# Side-chain replacements in an antibody Fv against Rhizobium RepC

The target was the replication initiation protein RepC from Rhizobium, possibly just one domain of it: MPDDDIVNVSLPLLRSALVHLSQMVPEVFDHWAVFRSSGGLLCRLCYVNPQVYQEAVEVLGQDLAIVALALTAERNADGSVLNPGGYLRELINRRRQGTLRLSRSLFGMASSIRKVH

The starting binder was an antibody Fv: VH: DVQLQESGPSLVKPSQTLSLTCSVTGDIYAVKHGSWIRKFPGNRLEYMGYVNKNGQSHYNPSLKSRISITRDTSKNQYYLDLNSVTTEDTATYYCANITLTYWGQGTLVTVSA VL: DIVLTQSPATLSVTPGNSVSLSCRASQSISSVLHWYQQKSHESPRLLIKYAAYRASGIPSRFRGRGRGTRFRLSINSVETEDFGMYFCQQESIFTVTFGGGTKLEIK

Predicted structure:
Amino acid sequence: MPDDDIVNVSLPLLRSALVHLSQMVPEVFDHWAVFRSSGGLLCRLCYVNPQVYQEAVEVLGQDLAIVALALTAERNADGSVLNPGGYLRELINRRRQGTLRLSRSLFGMASSIRKVH
Amino acid sequence: DVQLQESGPSLVKPSQTLSLTCSVTGDIYAVKHGSWIRKFPGNRLEYMGYVNKNGQSHYNPSLKSRISITRDTSKNQYYLDLNSVTTEDTATYYCANITLTYWGQGTLVTVSA
Amino acid sequence: DIVLTQSPATLSVTPGNSVSLSCRASQSISSVLHWYQQKSHESPRLLIKYAAYRASGIPSRFRGRGRGTRFRLSINSVETEDFGMYFCQQESIFTVTFGGGTKLEIK
């Protein structure tokens, strides 16, 4: 059963919200199958220990985990997150507590970028 | 249009440090992260490691503490240092971006007494 | 370590005929398998990413398929510029490794 937190998350939304990733590795957003398979690349980009990402997959499921990792990589790339491994662990903890809201974060980021100009 | 170019010595003596530079020109935002790969005689390819845009590096465990990969953002350059080389380190060395889509032309380094 | 085994080591073909190259992984790598071509005196060129997606500028005669541990690269109607070495490469979340290569040569 798809996770309702990301059912409305589209590749166009990801491209517009995750601007640094879209500049560095635009091809990860070409297809969901590619994006779903980009965990290793994204871990290398933001220097996240792969074991933390494995935990993310176990707790969040594949689709929510890759979106969480992409958000982590984007915030590390824009300078707002200095400890991406810790950030991803916090997202995992919020899921365990039922307070994780990834789609809200992505829509907010897409909105803010449009306001820049 | 992105171009990567390796430079450094073609001959290194055993026990010395092999040092190479990768210079990036053209559309450089696509290659803010870099990798090093080598091809041994007999066509075996080995991924050596990467450096991301924040200067953080991770290495193939087979190279352990002998390897250092660094970058200089002001010069759009990546560097490879491989310590304590032996003849088994003779190979063609390539730099590439982190997705391995853009590659340099390669440089042959021979380790010989 | 994930070992990629390519077969055959050498494949001889007459231009115009079609071929299939094999890459087998020692453990599942899902679909994170890429294919490269390397001609003499050139650097590797990305052909197929994520098992099935052609890289920019790659002719449609190159097709990839596979998932898990078994992958294939097909070349329909081989052209003279296709001769050279072909490598598969994987990037699991822990490691990046290459296969040993298949040499495609004129029969």

The site was a mostly helical surface running from Q23 to Q54 of the target, together with N76 and A77. In the starting model, VL E91 formed a salt bridge with R44, while VH Y50 and VH I98 lay against the same arginine. CDR-H2 reached L45, Y47, N76 and A77, and VL Y50 and VL Y53 covered the patch around V34.

All structures here were modeled, so every effect on binding is a prediction and none is a measurement. Numbering is sequential along each chain. Binder residues are marked VH or VL, and unmarked residues belong to the target. The baseline is the best design at the time each mutant was made.

## 1. VH S57R and VL Y50F/E91Q/F94I

Set against the baseline, this mutant was predicted to bind far more weakly. VL Q91 only grazed R44, where the glutamate had formed a salt bridge. VH R57 lost the backbone hydrogen bond to Y47, and VL I94 gave up most of the phenylalanine's contact with P50, Q51 and Q54. VL F50 still covered V34 and S37.

Removing the charge opposite R44 was a plausible cause, but the four replacements came together and none could be blamed individually.

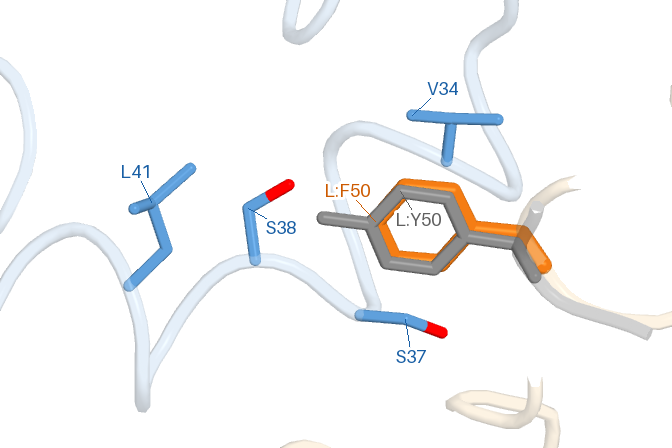
VL Y50F near target V34, S37, S38 and L41, with the old side chain in gray, the new one in orange and target residues in blue. Dashes in these pictures mark polar contacts in a single prediction; the text goes by what most predictions agree on, which may be fewer bonds.

## 2. VH Q56N

VH Q56N was evaluated for its effect on binding, and the computed call was neutral. Asparagine kept the amide on a shorter side chain and still rested against Y47, so the extra reach of glutamine seemed unnecessary. VH K53 lost its packing with A77 at no apparent cost.

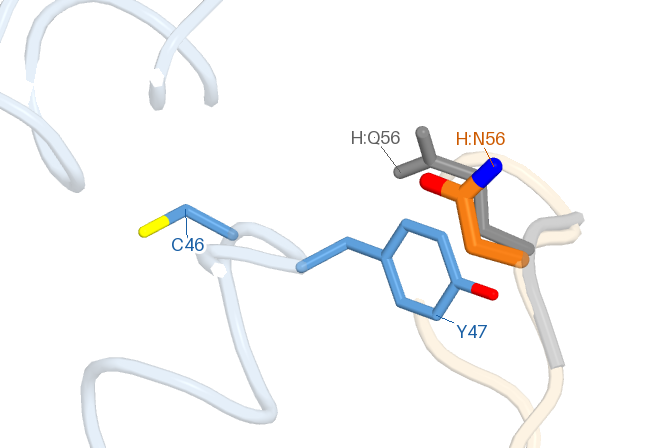
VH Q56N beside target C46 and Y47.

## 3. VL S92L

The modeled complex bearing VL S92L was likely no tighter or looser than the baseline. Serine had only skimmed G40 and R44, and leucine only skimmed G40, while neighboring VL I93 lost contact with G39 and G40. A larger hydrophobic side chain apparently found little to bury itself against here.

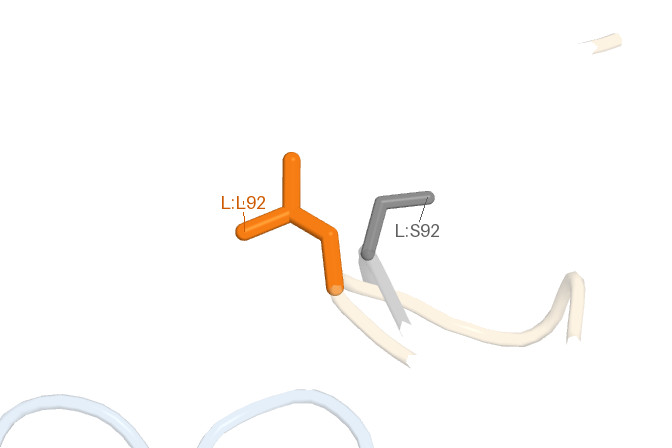
VL S92L, with no target residue near enough to be drawn.

## 4. VL Y50R

With VL Y50R, the binder underperformed the baseline in the prediction. Arginine kept the tyrosine's contacts with V34 and S37 and even added hydrogen bonds to S37 and S38, so the contacts alone did not explain the decline. Perhaps a flat ring suited the valine better than a flexible, charged side chain that is costly to strip of water.

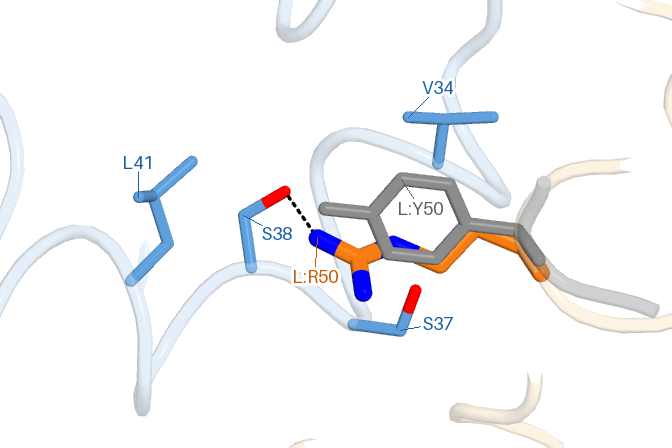
VL Y50R facing target V34, S37, S38 and L41.

## 5. VH Y29K/Q56N/T99S and VL E91D

With these four replacements included, the binder was expected to outbind the baseline. VH S99 kept the threonine's contact with L41 and added a hydrogen bond to E27. VL D91 preserved the salt bridge to R44, and its shorter side chain also nestled against the arginine. Nearby, VH I98 gained a backbone hydrogen bond to R44.

VH K29 made only glancing contact where tyrosine had leaned on Q23, and VH N56 stayed on Y47. The new interactions at E27 and R44 could account for the gain, though no single replacement was shown to be responsible. All four were carried forward as the new baseline.

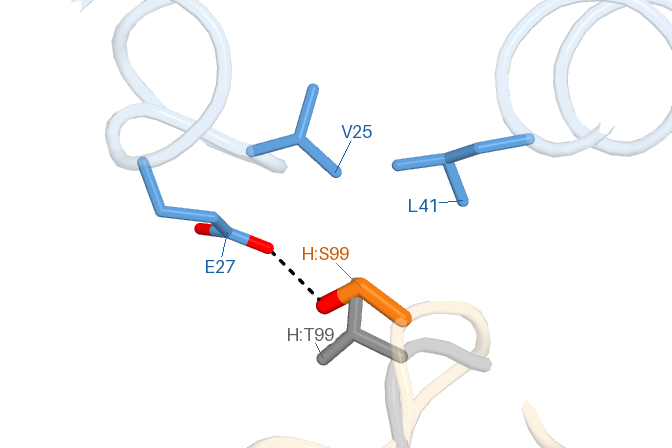
VH T99S near target V25, E27 and L41.

## 6. VL D91W

The VL D91W change sharply decreased predicted affinity. Tryptophan lay against L41 and R44 but could not form the salt bridge, and VH I98 lost its backbone hydrogen bond to R44. New hydrogen bonds from the VL S92 and VL T95 backbones to R44, and from VL Y50 to S38, did not compensate.

This single replacement suggested that the arginine needed a compact, negatively charged partner, although crowding by the large ring may also have contributed.

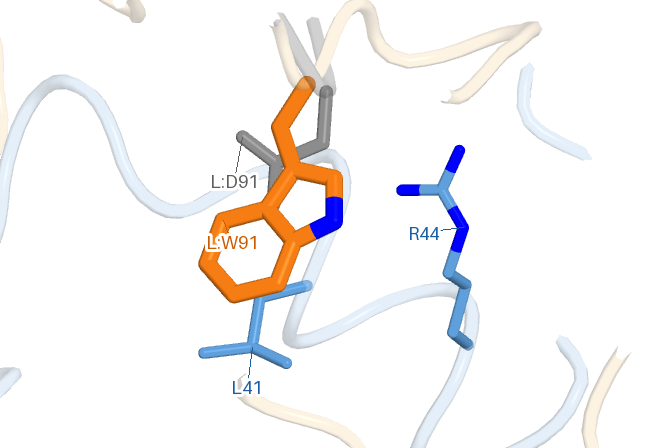
VL D91W beside target L41 and R44.

## 7. VH N52M and VL V32L/F94W/V96S

Compared with the baseline, this mutant's predicted binding was far inferior. The complex could not be modeled reliably, so there were no new contacts to interpret.

In the baseline, VH N52 had hydrogen-bonded to the L45 backbone, a role methionine is poorly equipped for. VL V32 had touched S37, VL F94 had touched P50 and Q54, and VL V96 had touched R44. Disturbing any of these could have mattered.

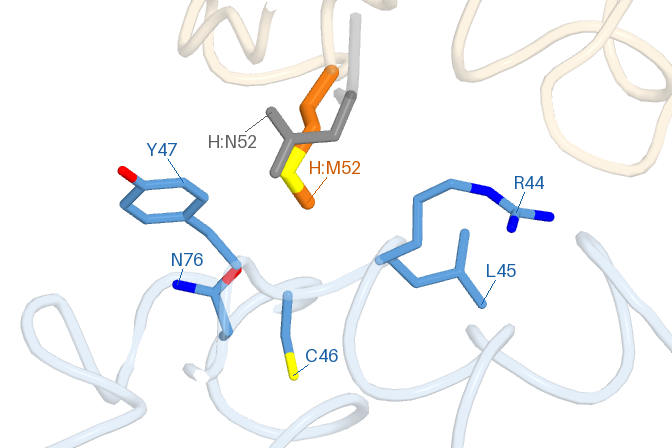
VH N52M with target R44, L45, C46, Y47 and N76.

## 8. VH Y50W

The computed verdict on VH Y50W was neutral. The larger ring kept the contact with R44 and extended to Y47, and VL F94 gained contacts with C43, R44 and Y47. However, VH S57 lost its backbone hydrogen bond to Y47. The gains and the loss may have canceled, leaving either aromatic residue acceptable.

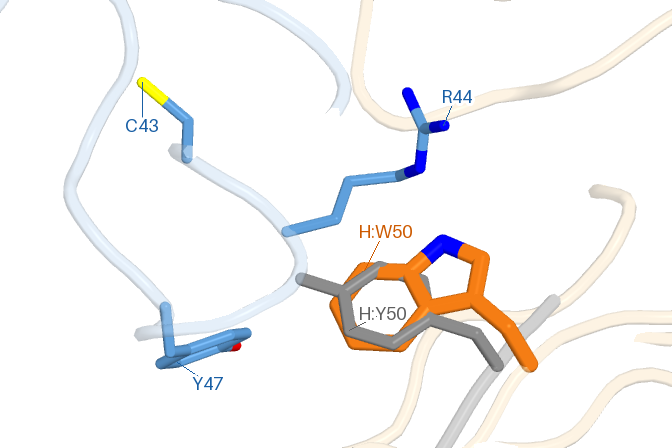
VH Y50W among target C43, R44 and Y47.

## 9. VL S92T

With VL S92T, the complex was predicted to be about as tight as the baseline. Threonine merely brushed G40 and R44, much as serine had brushed G40, and VH I98 lost its backbone hydrogen bond to R44. Together with the earlier leucine, this suggested that the side chain at VL 92 contributed little.

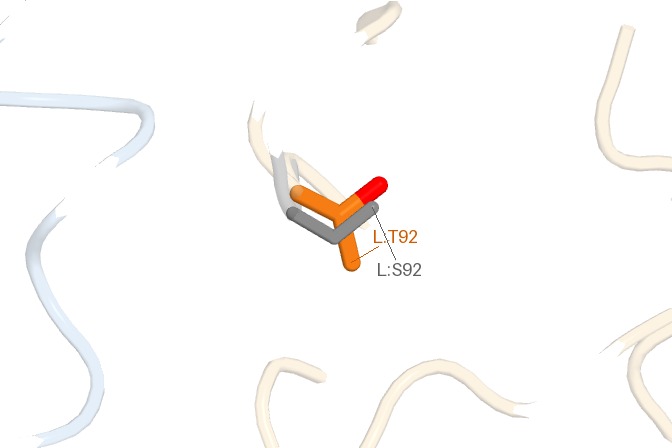
VL S92T, with no target residue within drawing range.

## 10. VL V96L

Assessed in the model, the binder carrying VL V96L outperformed the baseline. Both valine and leucine touched R44, and the visible differences lay elsewhere. VH N52 gained a hydrogen bond to the R44 backbone and contact with L45, while VH T101 settled against E27. VL V32 left S37, and VL D91 kept its salt bridge but lost its close packing with R44.

The longer side chain may have filled the space beside the arginine better and adjusted how VH sat on the target. VL V96L was carried forward into the baseline.

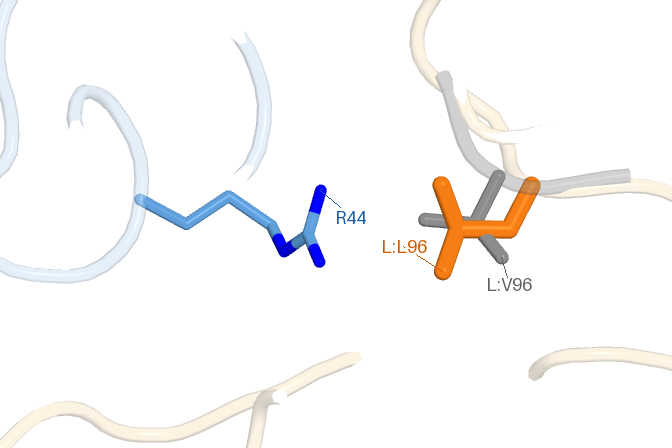
VL V96L next to target R44.

## 11. VL A52S

With VL A52S included, the binder was expected to track the baseline closely. Neither residue made lasting contact with the target, so the added hydroxyl had no evident partner there. VL K49 lost some packing with D30 without a noticeable effect.

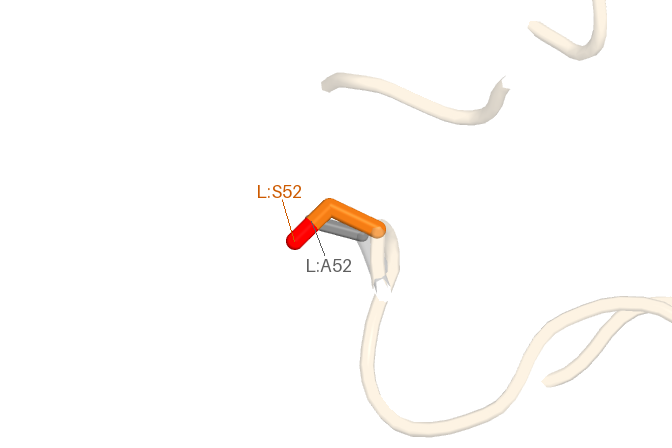
VL A52S, with no target residue close enough to appear.

## 12. VH S57A

The VH S57A change left predicted affinity essentially unaltered. The hydrogen bond to Y47 came from the binder's backbone, so alanine kept it and the serine hydroxyl appeared dispensable. Elsewhere, VH I98 gained contact with L41, and VH N52 lost its bond to the R44 backbone.

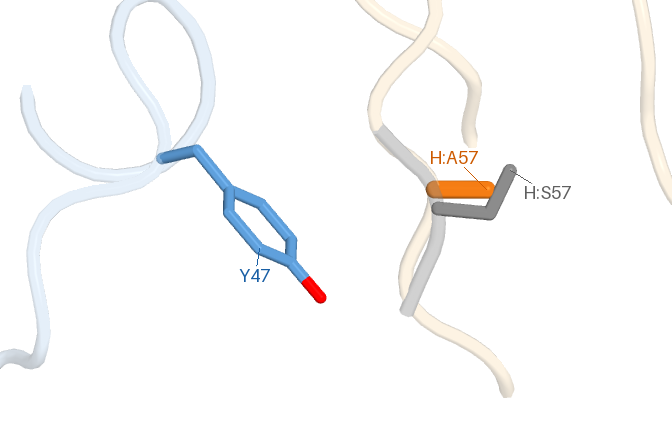
VH S57A beside target Y47.

## 13. VH N54H

Set against the baseline, VH N54H was indistinguishable in predicted binding. Histidine kept the hydrogen bond to N76, added one to its backbone and lay against the residue. VH I98 also reached L41, but VH N52 lost its R44 backbone bond and its packing with L45. The richer contact at N76 may have been offset by this loosening nearby.

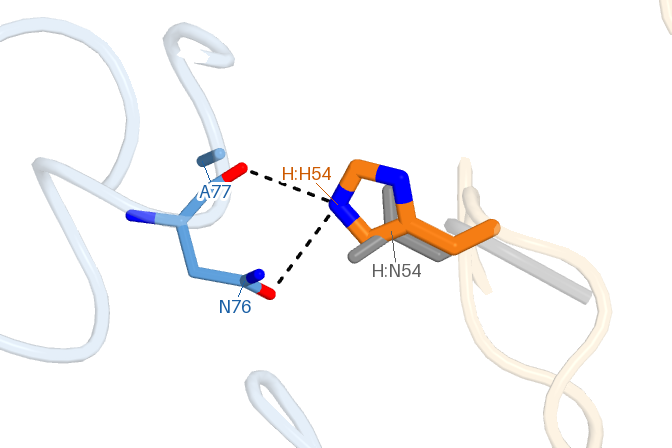
VH N54H near target N76 and A77.

## 14. VH I98L

For VH I98L, the modeled effect on binding was neutral. Leucine kept the contacts with R44 and L45 and added L41, but lacked the backbone hydrogen bond to R44. Either isomer seemed to suit this greasy patch of two leucines and an arginine stem.

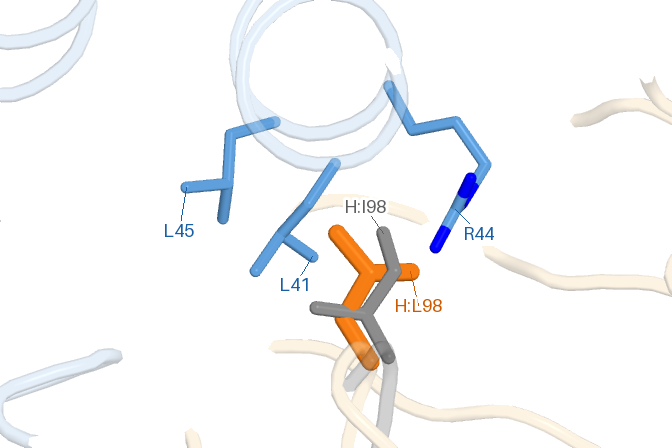
VH I98L against target L41, R44 and L45.

## 15. VH A30P/T101N and VL D91T/F94Y

The complex with this mutant was predicted to be looser than the baseline. VL T91 lost the salt bridge and scarcely reached R44. VL F94 had by now shifted onto R44, but the tyrosine replacing it made no stable contact. VH N101 largely withdrew from E27, and VH P30 remained as peripheral as alanine had been.

VH I98 also lost its backbone bond to R44. The weakened hold on that arginine fitted the other mutants lacking an acid at VL 91, though the replacements were not separated here.

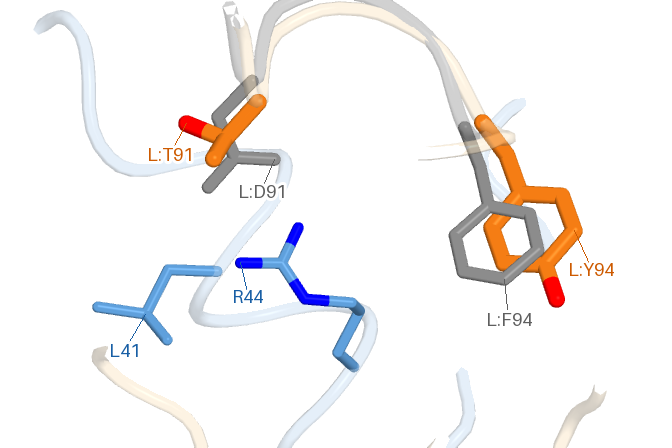
VL D91T/F94Y near target L41 and R44.

## 16. VH S99P

In the prediction, VH S99P fell far short of the baseline. Proline still touched L41, but with neither a hydroxyl nor a backbone NH, it lost the hydrogen bond to E27. The backbone-mediated bonds linking VH I98 and VH N52 to R44 disappeared too, and new contacts at M24, S37 and S38 did not make up for them. The rigid ring may have distorted the short CDR-H3 in addition to removing a donor.

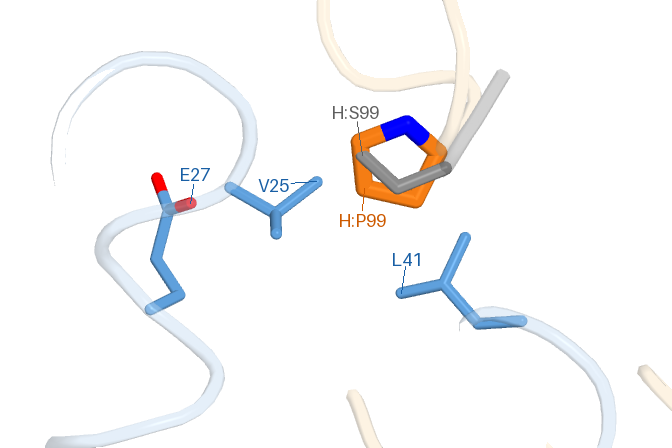
VH S99P near target V25, E27 and L41.

## The final design and what RepC wants

The best design was mutant 10, carrying VH Y29K/Q56N/T99S and VL E91D/V96L. It was predicted to bind better than the start, and its interface was modeled with confidence.

Final sequences: VH: DVQLQESGPSLVKPSQTLSLTCSVTGDIKAVKHGSWIRKFPGNRLEYMGYVNKNGNSHYNPSLKSRISITRDTSKNQYYLDLNSVTTEDTATYYCANISLTYWGQGTLVTVSA VL: DIVLTQSPATLSVTPGNSVSLSCRASQSISSVLHWYQQKSHESPRLLIKYAAYRASGIPSRFRGRGRGTRFRLSINSVETEDFGMYFCQQDSIFTLTFGGGTKLEIK

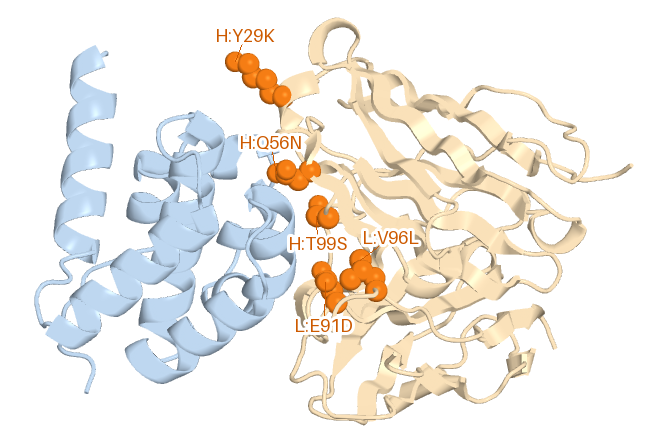
The whole final complex, with the target in pale blue, the binder in pale orange and side chains that differ from the start as orange spheres.

Above all, the predictions favored a snug enclosure for R44. That meant an acid at VL 91, leucine over valine at VL 96, tyrosine or tryptophan at VH 50, and isoleucine or leucine at VH 98, with VL F94 alongside. At E27, they favored keeping the small hydrogen-bond donor VH S99, with VH T101 beside it.

Around this core, the best model used VH N52 to bond with the R44 and L45 backbone, VL tyrosines to cover V34, and VL K49 to pair with D30. Asparagine or histidine at VH 54 served N76 equally well. VH 56, VH 57, VL 52 and VL 92 tolerated modest changes without a predicted gain.

The predictions argued against removing the charge at VL 91, placing proline at VH 99 or putting arginine at VL 50. Extra hydrogen bonds alone were a poor guide, since several mutants gained them and were still predicted to bind more weakly.